# Side-chain replacements in an antibody Fv against a Psychroflexus lumazine-binding protein

The starting design is an antibody Fv that sits across the strands of a lumazine-binding protein from Psychroflexus and reaches a neighbouring helix. All structures and binding outcomes here are computed predictions, not measurements.

Target sequence: MKKAISIAVLLFFSSWQIHAQTADEVVDSFFEALNSKDHQTLGALCLDDMQLHTLSLSDEIVLNSQSKQGFIEGVKSIPEETEIFEKIISKESIVTEHLAQYTLPYSFYVNDKRSHTGINVISLLKTKQGWKISYIADTRKKS

Starting design: VH: QVQLVQSGAEVKKPGASVKVSCKASGYFAVTEFIHWVRQAPGQGLEWMGYIIFHSGRKKYNEKFRGKATMTSDTSASTAYMELSSLRSDDTAVYYCARGPPDDDALDYWGQGTTVTVSS VL: DIVMTQSPSTLSASVGDRVTITCKASQDIDYYLAWYQQKPGKAPKLLISDADSLESGVPSRFSGSGSGTEFTLTISSLQPDDFATYFCQQTLDFRATFGQGTKLEIK

Folding the sequences together gives this model.
């Protein structure tokens, strides 16, 4: 039980903390994965039964709803040469021990050109596997 | 408050390279951009490219592909631009700049780094 | 690529004059346009974003207008501090394309 054991214990805790994500880090990872079209990471960040609702506010209000699988398939279908980028304008949150909610105004770009703007609401639950996204609702307004 | 502090002036010979630094202070969101803009003597502003500070994702103006290399070091809060194979027409002031999260206009500028290439 | 064209290239004026600088875009950029002021040896300073939104601390004699492909910067009563070079920039995409600049000189 010398300094070497204490150092090993600290490194173990530090390594474990490096791999353990906070709710904030899961949200940041979600947008990084979306922006790189990393559908595998997107899938790992979300609950299997995650729902996503998008309300389009153009000339007609249109509601589109999809499952996690539908969302992931949509990202996989984006052509390799097409670049997407969701720029997060601000982050408002309520974070508790096992539940978090984020409100995230955004601007979305396709091939570096503005496409639409909107607001995300993302809900997360702290499961045995860590924080997972359980629900997404967003609005979109064509620029 | 955000400040961008650039490295000092450089005098180089043709064929050399130079690496300009841009140290950011204040908050940087995960999706924040750093733009590089040059201004040759008596000339206008010319966009060179952007780098997303935290991910290193970048895009160059095609004119500068192969000439400029942009990188970032998040632990040092610093963006870099390296210019290779310098020629006399690379003589310019080089700026880093960023905008607020809700606007793509550039409201924060570094002080500029003068690079002089002389034979 | 979006091309930004400013006119005039140089403008001579006196203190108290009303001056107007024009910026034209090669395609419709809606209201996504910024104006900058630059003095010799200094970095550019943002004056106006979104075509007509004055930045904090910028004097009210500065105003911007326009949408689509044609935009103007107006100084209603020119002051000695206003002699500088002015640039427009499209902000529709990340390519930060600038106009070639307008040098405002004292007559």
């Amino acid at each position: 039980m010398k300094k070497a054991i204490s150092i090993a214990v600290l490194l173990f805790f530090s390594s474990w903390q490096i791999h353990a994500q906070t709710a904030d880090e899961v949200v940041d990872s979600f947008f990084e994965a979306l922006n790189s079209k990393d559908h595998q990471t997107l899938g790992a960040l979300c609950l299997d039964d995650m729902q996503l609702h998008t309300l389009s506010l153009s000339d007609e209000i249109v509601l589109n709803s999809q499952s996690k699988q539908g969302f992931i398939e949509g990202v996989k279908s984006i052509p390799e040469e097409t670049e997407i980028f969701e720029k997060i304008i601000s982050k408002e949150s309520i974070v508790t021990e096992h539940l978090a909610q984020y409100t995230l105004p955004y601007s979305f770009y396709v091939n570096d050109k503005r496409s639409h703007t909107g607001i995300n609401v993302i809900s997360l639950l702290k499961t045995k596997q860590g924080w997972k996204i359980s629900y997404i609702a967003d609005t979109r307004k064509k620029s | 408050q955000v400040q961008l502090v650039q490295s000092g002036a450089e005098v180089k010979k043709p064929g050399a390279s130079v690496k300009v630094s841009c140290k950011a202070s204040g908050y940087f969101a995960v999706t924040e951009f750093i733009h590089w803009v040059r201004q040759a003597p008596g000339q206008g502003l010319e966009w060179m490219g952007y780098i997303i500070f935290h991910s290193g994702r970048k895009k160059y103006n095609e004119k500068f592909r192969g000439k400029a290399t942009m990188t970032s070091d998040t632990s040092a809060s610093t963006a870099y631009m390296e210019l290779s194979s310098l020629r006399s027409d690379d003589t310019a002031v080089y700026y880093c700049a960023r905008g607020p999260p809700d606007d793509d206009a550039l409201d924060y500028w570094g002080q500029g780094t003068t690079v002089t290439v002389s034979s | 690529d979006i091309v930004m064209t400013q006119s005039p290239s140089t403008l001579s004026a006196s203190v108290g004059d009303r001056v107007t600088i024009t910026c034209k875009a090669s395609q419709d950029i809606d209201y996504y346009l910024a104006w900058y002021q630059q003095k010799p040896g200094k970095a550019p300073k943002l004056l106006i974003s979104d075509a007509d939104s004055l930045e904090s601390g910028v004097p009210s004699r500065f105003s911007g207008s326009g949408s689509g492909t044609e935009f103007t910067l107006t100084i209603s009563s020119l002051q000695p501090d206003d002699f500088a070079t002015y640039f427009c920039q499209q902000t529709l995409d990340f390519r930060a394309t600038f106009g070639q600049g307008t040098k405002l000189e004292i007559k």

Numbering is sequential along each chain, and residues without a chain label belong to the target. Heavy-chain T31, F33, I52 and R57 and light-chain F94 surround target F85, while heavy-chain V30 rests on the helix at D28 and E32. Heavy-chain K59 forms salt bridges with E83 and D112, and heavy-chain D104 with K87 and R114. Light-chain CDR-L3 runs alongside target residues D112 to R114.

## The F85 strand and its flanks

Heavy-chain A29L with light-chain F94L gives a predicted gain. Heavy-chain L29 brushes target I88 to K91, where alanine has no steady contact. Light-chain L94 gives up the ring's contact with F85 but still meets Y109 and hydrogen-bonds to the D112 backbone. Either leucine could be responsible, and both are carried forward in the parent, the best design so far.

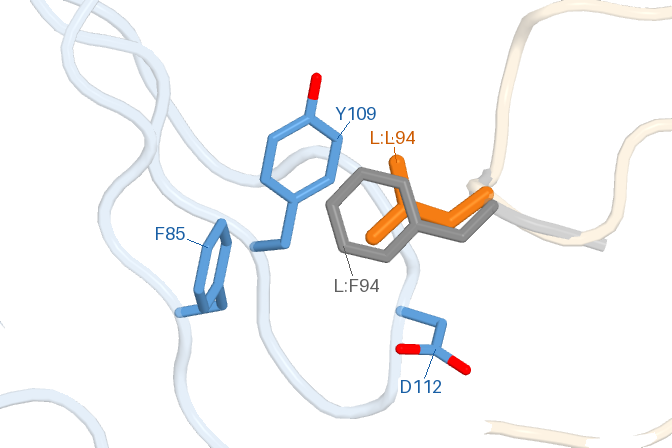
Light-chain F94L is shown with the old side chain in gray, the new one in orange, and target F85, Y109 and D112 in blue. The close-ups each come from a single predicted structure, whose polar contacts are dashed; a bond that most other predictions lack is treated as absent in the text.

The variant with heavy-chain T31Y and D104V shows a predicted loss. The tyrosine reaches target F31 but lacks threonine's hydrogen bond to the I88 backbone. Valine cannot reproduce aspartate's salt bridges to K87 and R114 or its hydrogen bond to Y109. The missing polar bonds probably outweigh the new packing, and the parent stays.

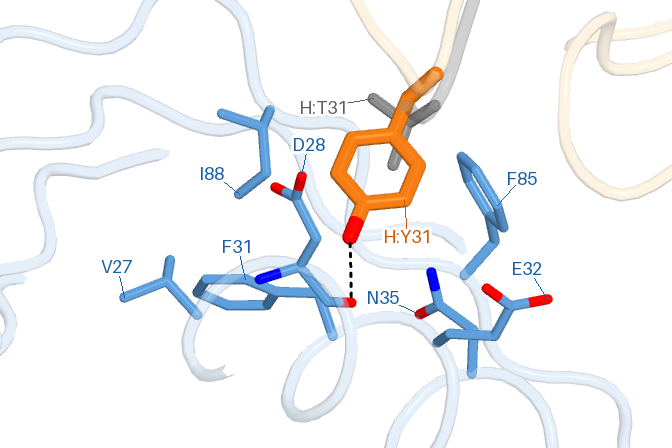
Heavy-chain T31Y is shown among target residues including F31, F85 and I88.

Heavy-chain R57W alone produces a predicted loss and is dropped. Arginine lies against target F85 and hydrogen-bonds to the backbone of N35 and I84, whereas tryptophan only leans on E83. A rigid ring seems unable to stand in for a long, flexible hydrogen-bond donor.

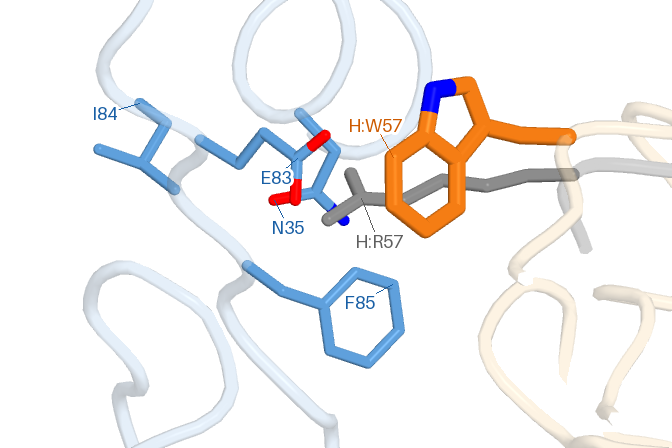
Heavy-chain R57W appears with target N35, E83, I84 and F85.

Combining heavy-chain L29E with light-chain D93Y leaves predicted binding about level, so the parent is retained. The tyrosine presses on target D112 and K113, which aspartate only grazes. The glutamate has no steady partner, however, while heavy-chain V30 leaves the helix and heavy-chain T31 loses its bond to I88. These changes may offset each other.

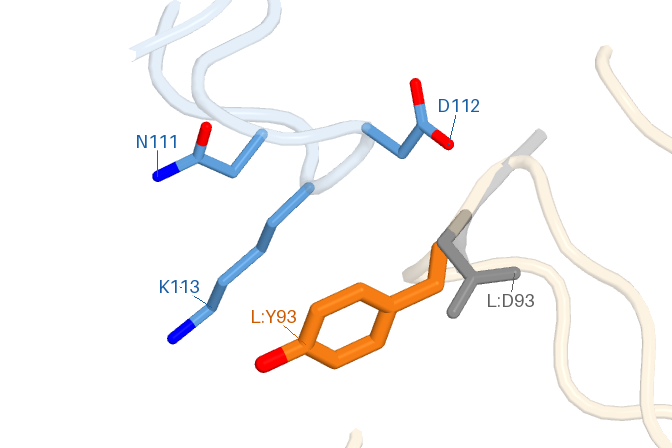
Light-chain D93Y is drawn beside target N111, D112 and K113.

For heavy-chain L29I with F33Y, the result is a predicted loss, and neither is kept. Isoleucine settles against target I88 more firmly than leucine does. The tyrosine hydrogen-bonds to K87 but loses phenylalanine's contact with F85. Nonpolar packing may matter more there than a new hydrogen bond, although this variant does not separate the replacements.

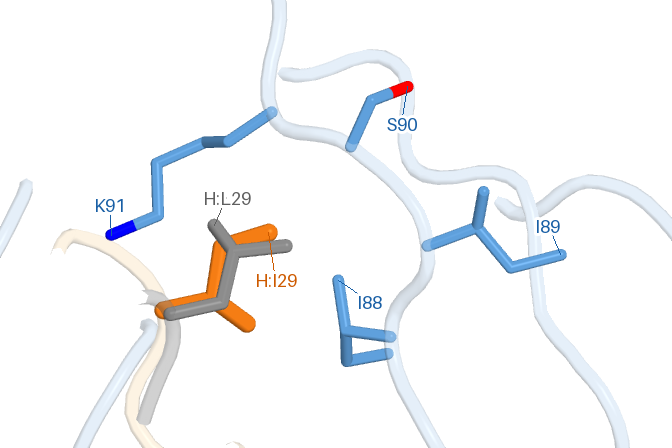
Heavy-chain L29I is shown near target I88, I89, S90 and K91.

## The charged rim around K87 and D112

Heavy-chain P100D brings a predicted gain and enters the parent. Proline only skims target K87, whereas the aspartate variant makes a backbone-mediated hydrogen bond to it. Heavy-chain D102 also gains a backbone hydrogen bond with R114, and light-chain Q27 bonds to K113. Removing the proline ring may let CDR-H3 settle better, even though light-chain D93 now lies near the like charge of D112.

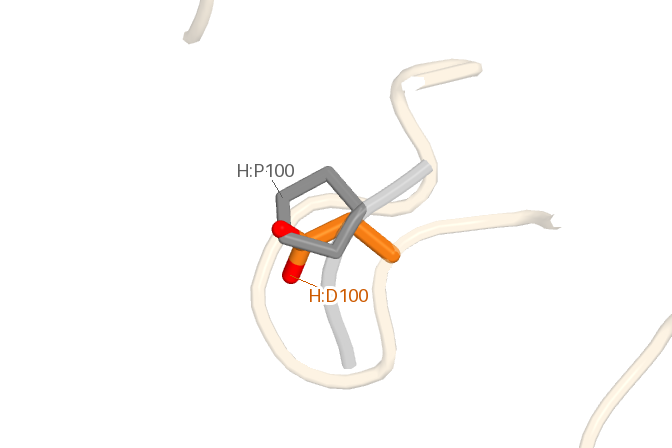
Heavy-chain P100D is shown with no target residue close enough to be drawn.

With heavy-chain K59N, a predicted loss follows and the parent stands. Lysine forms salt bridges with target E83 and D112, but the shorter, neutral asparagine hydrogen-bonds only to D112. Losing the link to E83 is a plausible cause, though the parent's new bonds to K113 and R114 also disappear.

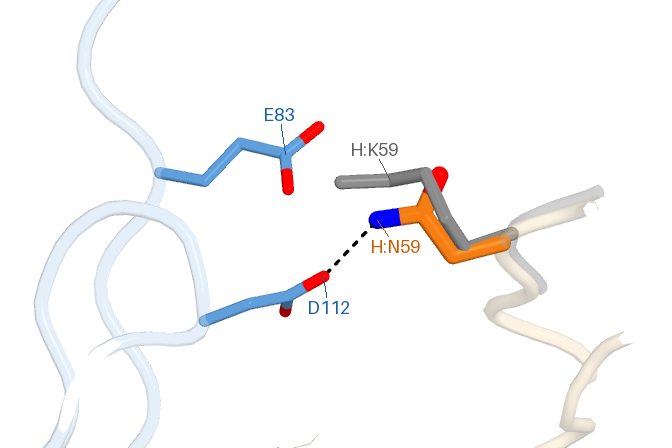
Heavy-chain K59N appears with target E83 and D112.

Heavy-chain R57Y and P101V together give a large predicted loss and are discarded. Tyrosine hydrogen-bonds to target E83 in place of arginine's contacts with N35, I84 and F85. Valine still touches I89 but lacks proline's backbone hydrogen bond with K87. Disturbing CDR-H2 and CDR-H3 at once may account for the size of the loss.

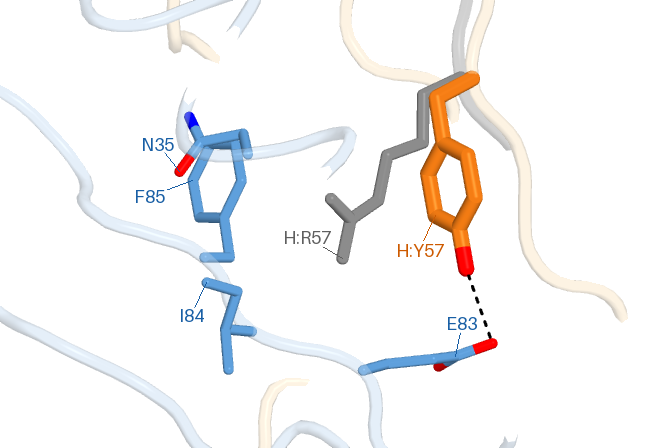
Heavy-chain R57Y is drawn with target N35, E83, I84 and F85.

Pairing heavy-chain Y50F with light-chain L94T leads to a large predicted loss, leaving the parent in place. Without the tyrosine hydroxyl, heavy-chain F50 neither bonds to target D112 nor rests against it. Light-chain T94 retains its contact with Y109 and backbone bond to D112, but not leucine's packing against D112. That acidic residue is probably left poorly accommodated.

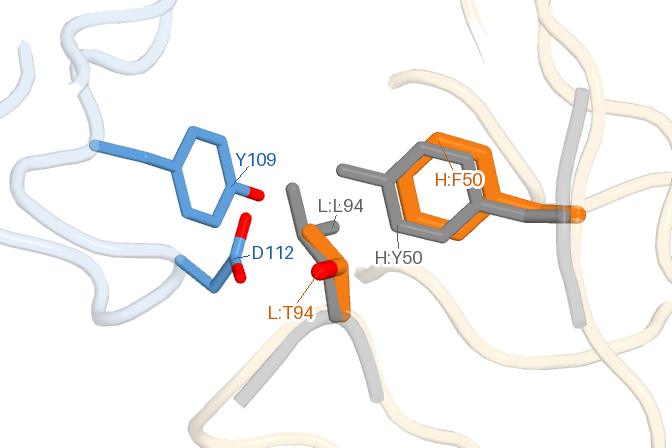
Light-chain L94T and heavy-chain Y50F are shown with target Y109 and D112.

Heavy-chain D102E with light-chain D93T makes no clear predicted difference and is not adopted. Glutamate preserves aspartate's contacts with target I89 and R114. Threonine removes a negative charge near D112 and still touches K113, but light-chain R95 loses the salt bridge it makes with D112 in the parent. Reduced repulsion may be balanced by reduced attraction.

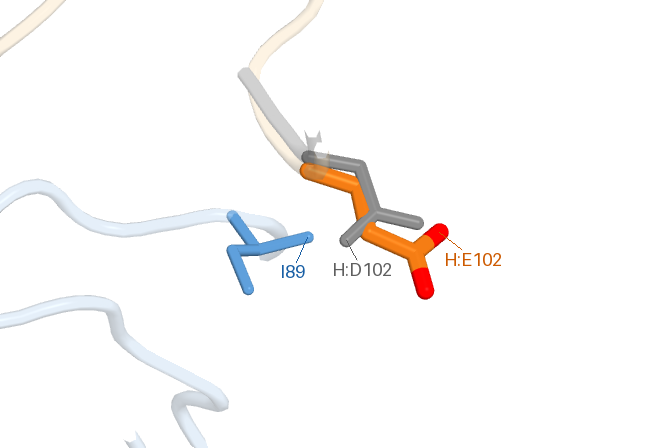
Heavy-chain D102E is shown beside target I89.

The replacements heavy-chain I52V and D103T yield a predicted gain, and this variant becomes the parent. Valine contacts target F85 as isoleucine does, and threonine, like aspartate, only grazes R114. Light-chain T91 adds a backbone hydrogen bond with R114, but contacts at the replaced positions do not explain the gain.

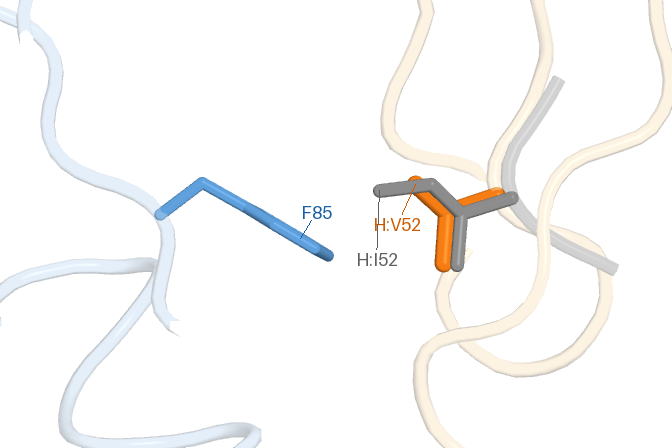
Heavy-chain I52V is drawn next to target F85.

Heavy-chain D102V with D104W results in a large predicted loss and is rejected. In the parent, these aspartates contact target K87, I89, Y109 and R114 between them. The variant cannot be placed reliably on the target, so its contacts are unknown. Hydrophobic side chains presumably suit this basic patch poorly.

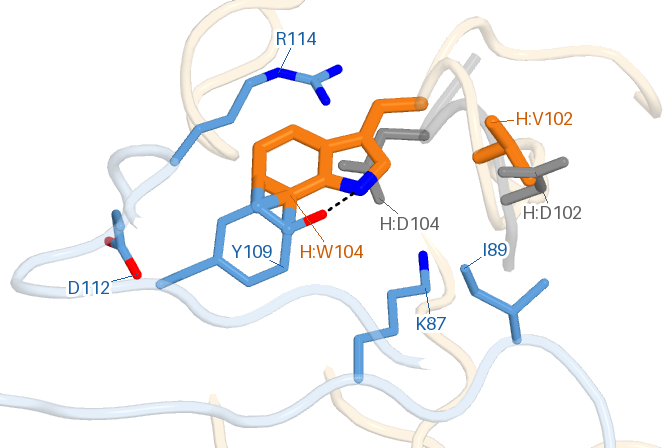
Heavy-chain D104W and D102V appear with target K87, I89, Y109, D112 and R114.

When heavy-chain Y50K accompanies light-chain R95N, predicted binding is essentially unchanged, and the parent stays. Lysine replaces tyrosine's hydrogen bond to target D112 with a salt bridge, while asparagine touches D112 without arginine's salt bridge. The positive charge in effect moves between chains, which may explain the even result.

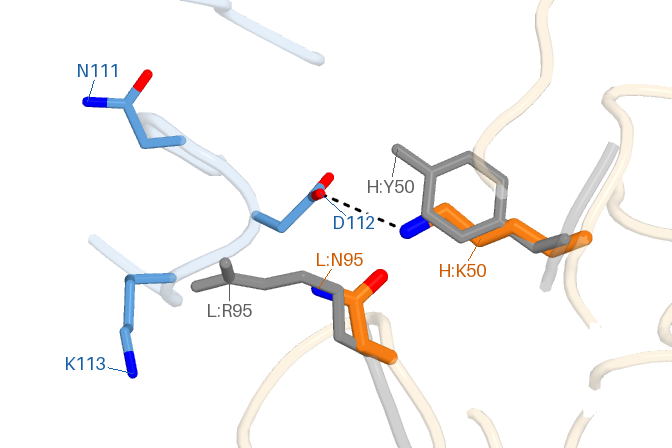
Light-chain R95N and heavy-chain Y50K are shown with target N111, D112 and K113.

## The strand face and the helix edge

Heavy-chain Y27I with F33L gives a predicted gain, and both pass into the parent. Isoleucine loses tyrosine's faint contact with target K91, while leucine preserves phenylalanine's packing against F85 and K87. Nearby, heavy-chain L29 now rests on I88 and S90, and heavy-chain S55 on E32. The benefit may come from a closer fit of the surrounding loops.

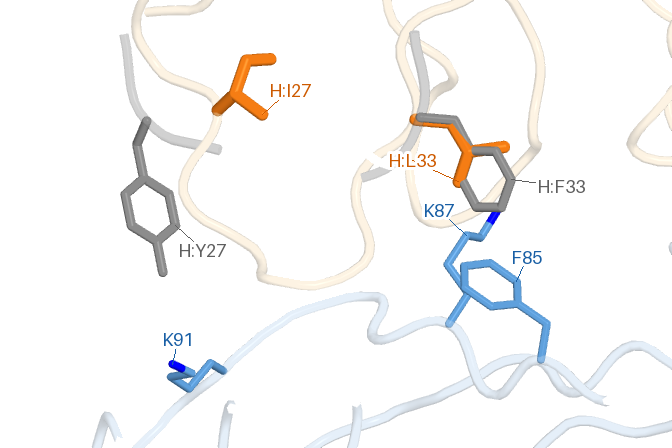
Heavy-chain F33L and Y27I are drawn with target F85, K87 and K91.

The variant carrying heavy-chain R57G and light-chain Y32G registers a predicted loss and is set aside. Neither glycine holds a steady contact, so arginine's hold on target N35, I84 and F85 vanishes along with tyrosine's packing against R114. Either missing side chain could contribute.

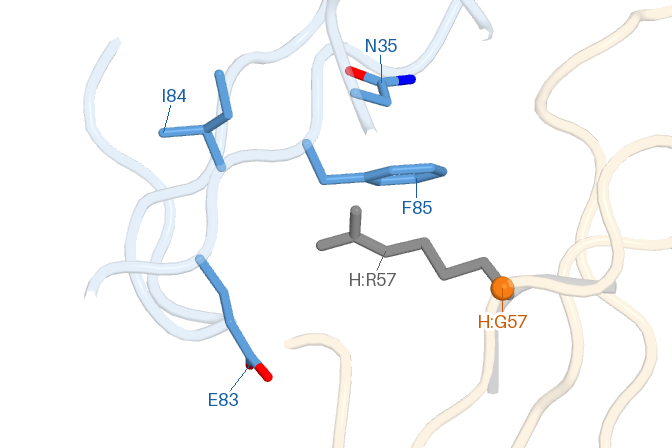
Heavy-chain R57G appears with target N35, E83, I84 and F85.

From heavy-chain D102Y with D104Y comes a large predicted loss, and the parent is kept. Heavy-chain Y102 still meets target I89 but loses the backbone bond with R114. Heavy-chain Y104 lies against K87, S107 and R114 and hydrogen-bonds to S107. This aromatic packing apparently cannot make up for aspartate's salt bridges and bond to Y109.

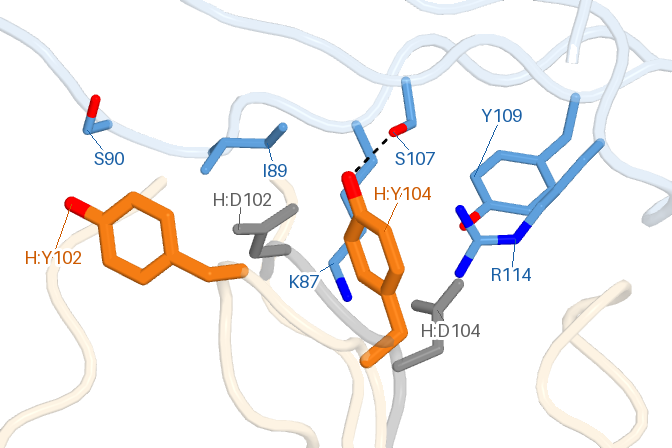
Heavy-chain D104Y and D102Y are shown with target K87, I89, S90, S107, Y109 and R114.

Heavy-chain H54K with K59N is predicted to bind about as well as the parent and is not carried forward. The new lysine, like histidine, only skims target E32. Asparagine here hydrogen-bonds to E83 as well as D112, which may explain why it is tolerated, although both the parent and the accompanying replacement differ from its earlier test.

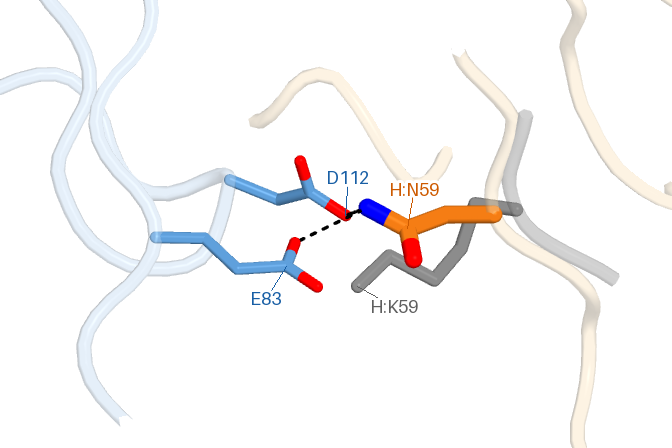
Heavy-chain K59N is drawn with target E83 and D112.

## The whole interface

The best design overall carries heavy-chain Y27I, A29L, F33L, I52V, P100D and D103T with light-chain F94L. It shows a large predicted gain over the start, and its interface is modelled with confidence.

Final design: VH: QVQLVQSGAEVKKPGASVKVSCKASGIFLVTELIHWVRQAPGQGLEWMGYIVFHSGRKKYNEKFRGKATMTSDTSASTAYMELSSLRSDDTAVYYCARGDPDTDALDYWGQGTTVTVSS VL: DIVMTQSPSTLSASVGDRVTITCKASQDIDYYLAWYQQKPGKAPKLLISDADSLESGVPSRFSGSGSGTEFTLTISSLQPDDFATYFCQQTLDLRATFGQGTKLEIK

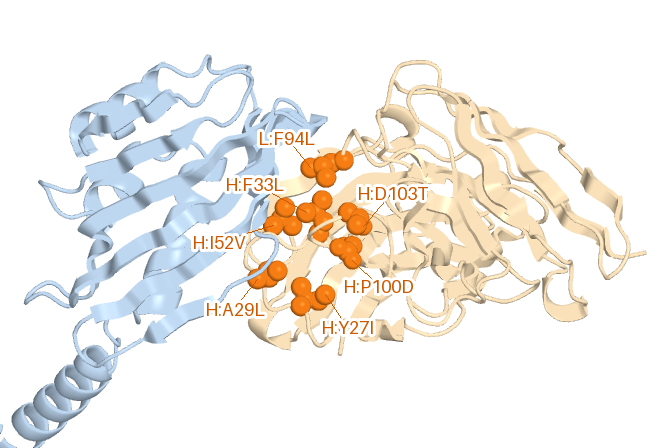
The final complex is shown with the target in pale blue, the binder in pale orange, and side chains that differ from the start as orange spheres.

The predictions favor moderately sized nonpolar side chains around target F85, as supplied by heavy-chain L33 and V52 and light-chain L94, with heavy-chain L29 reaching I88. Each arrives with another replacement, so their separate contributions are uncertain. In heavy-chain CDR-H3, aspartate is favored over proline at position 100.

Around this core, the predictions favor matched polar partners: heavy-chain R57 for the backbone of N35 and I84, heavy-chain T31 for that of I88, and acidic heavy-chain D104 for K87 and R114. They also favor a hydrogen-bond donor or positive charge at heavy-chain position 50, facing D112, and a side chain at heavy-chain position 59 that reaches E83 and D112. Changes to avoid are aromatic residues or glycine at heavy-chain position 57 and, judging from paired replacements, valine or aromatic residues at heavy-chain position 104 and any combination that strips D112 of its bonding and packing partners.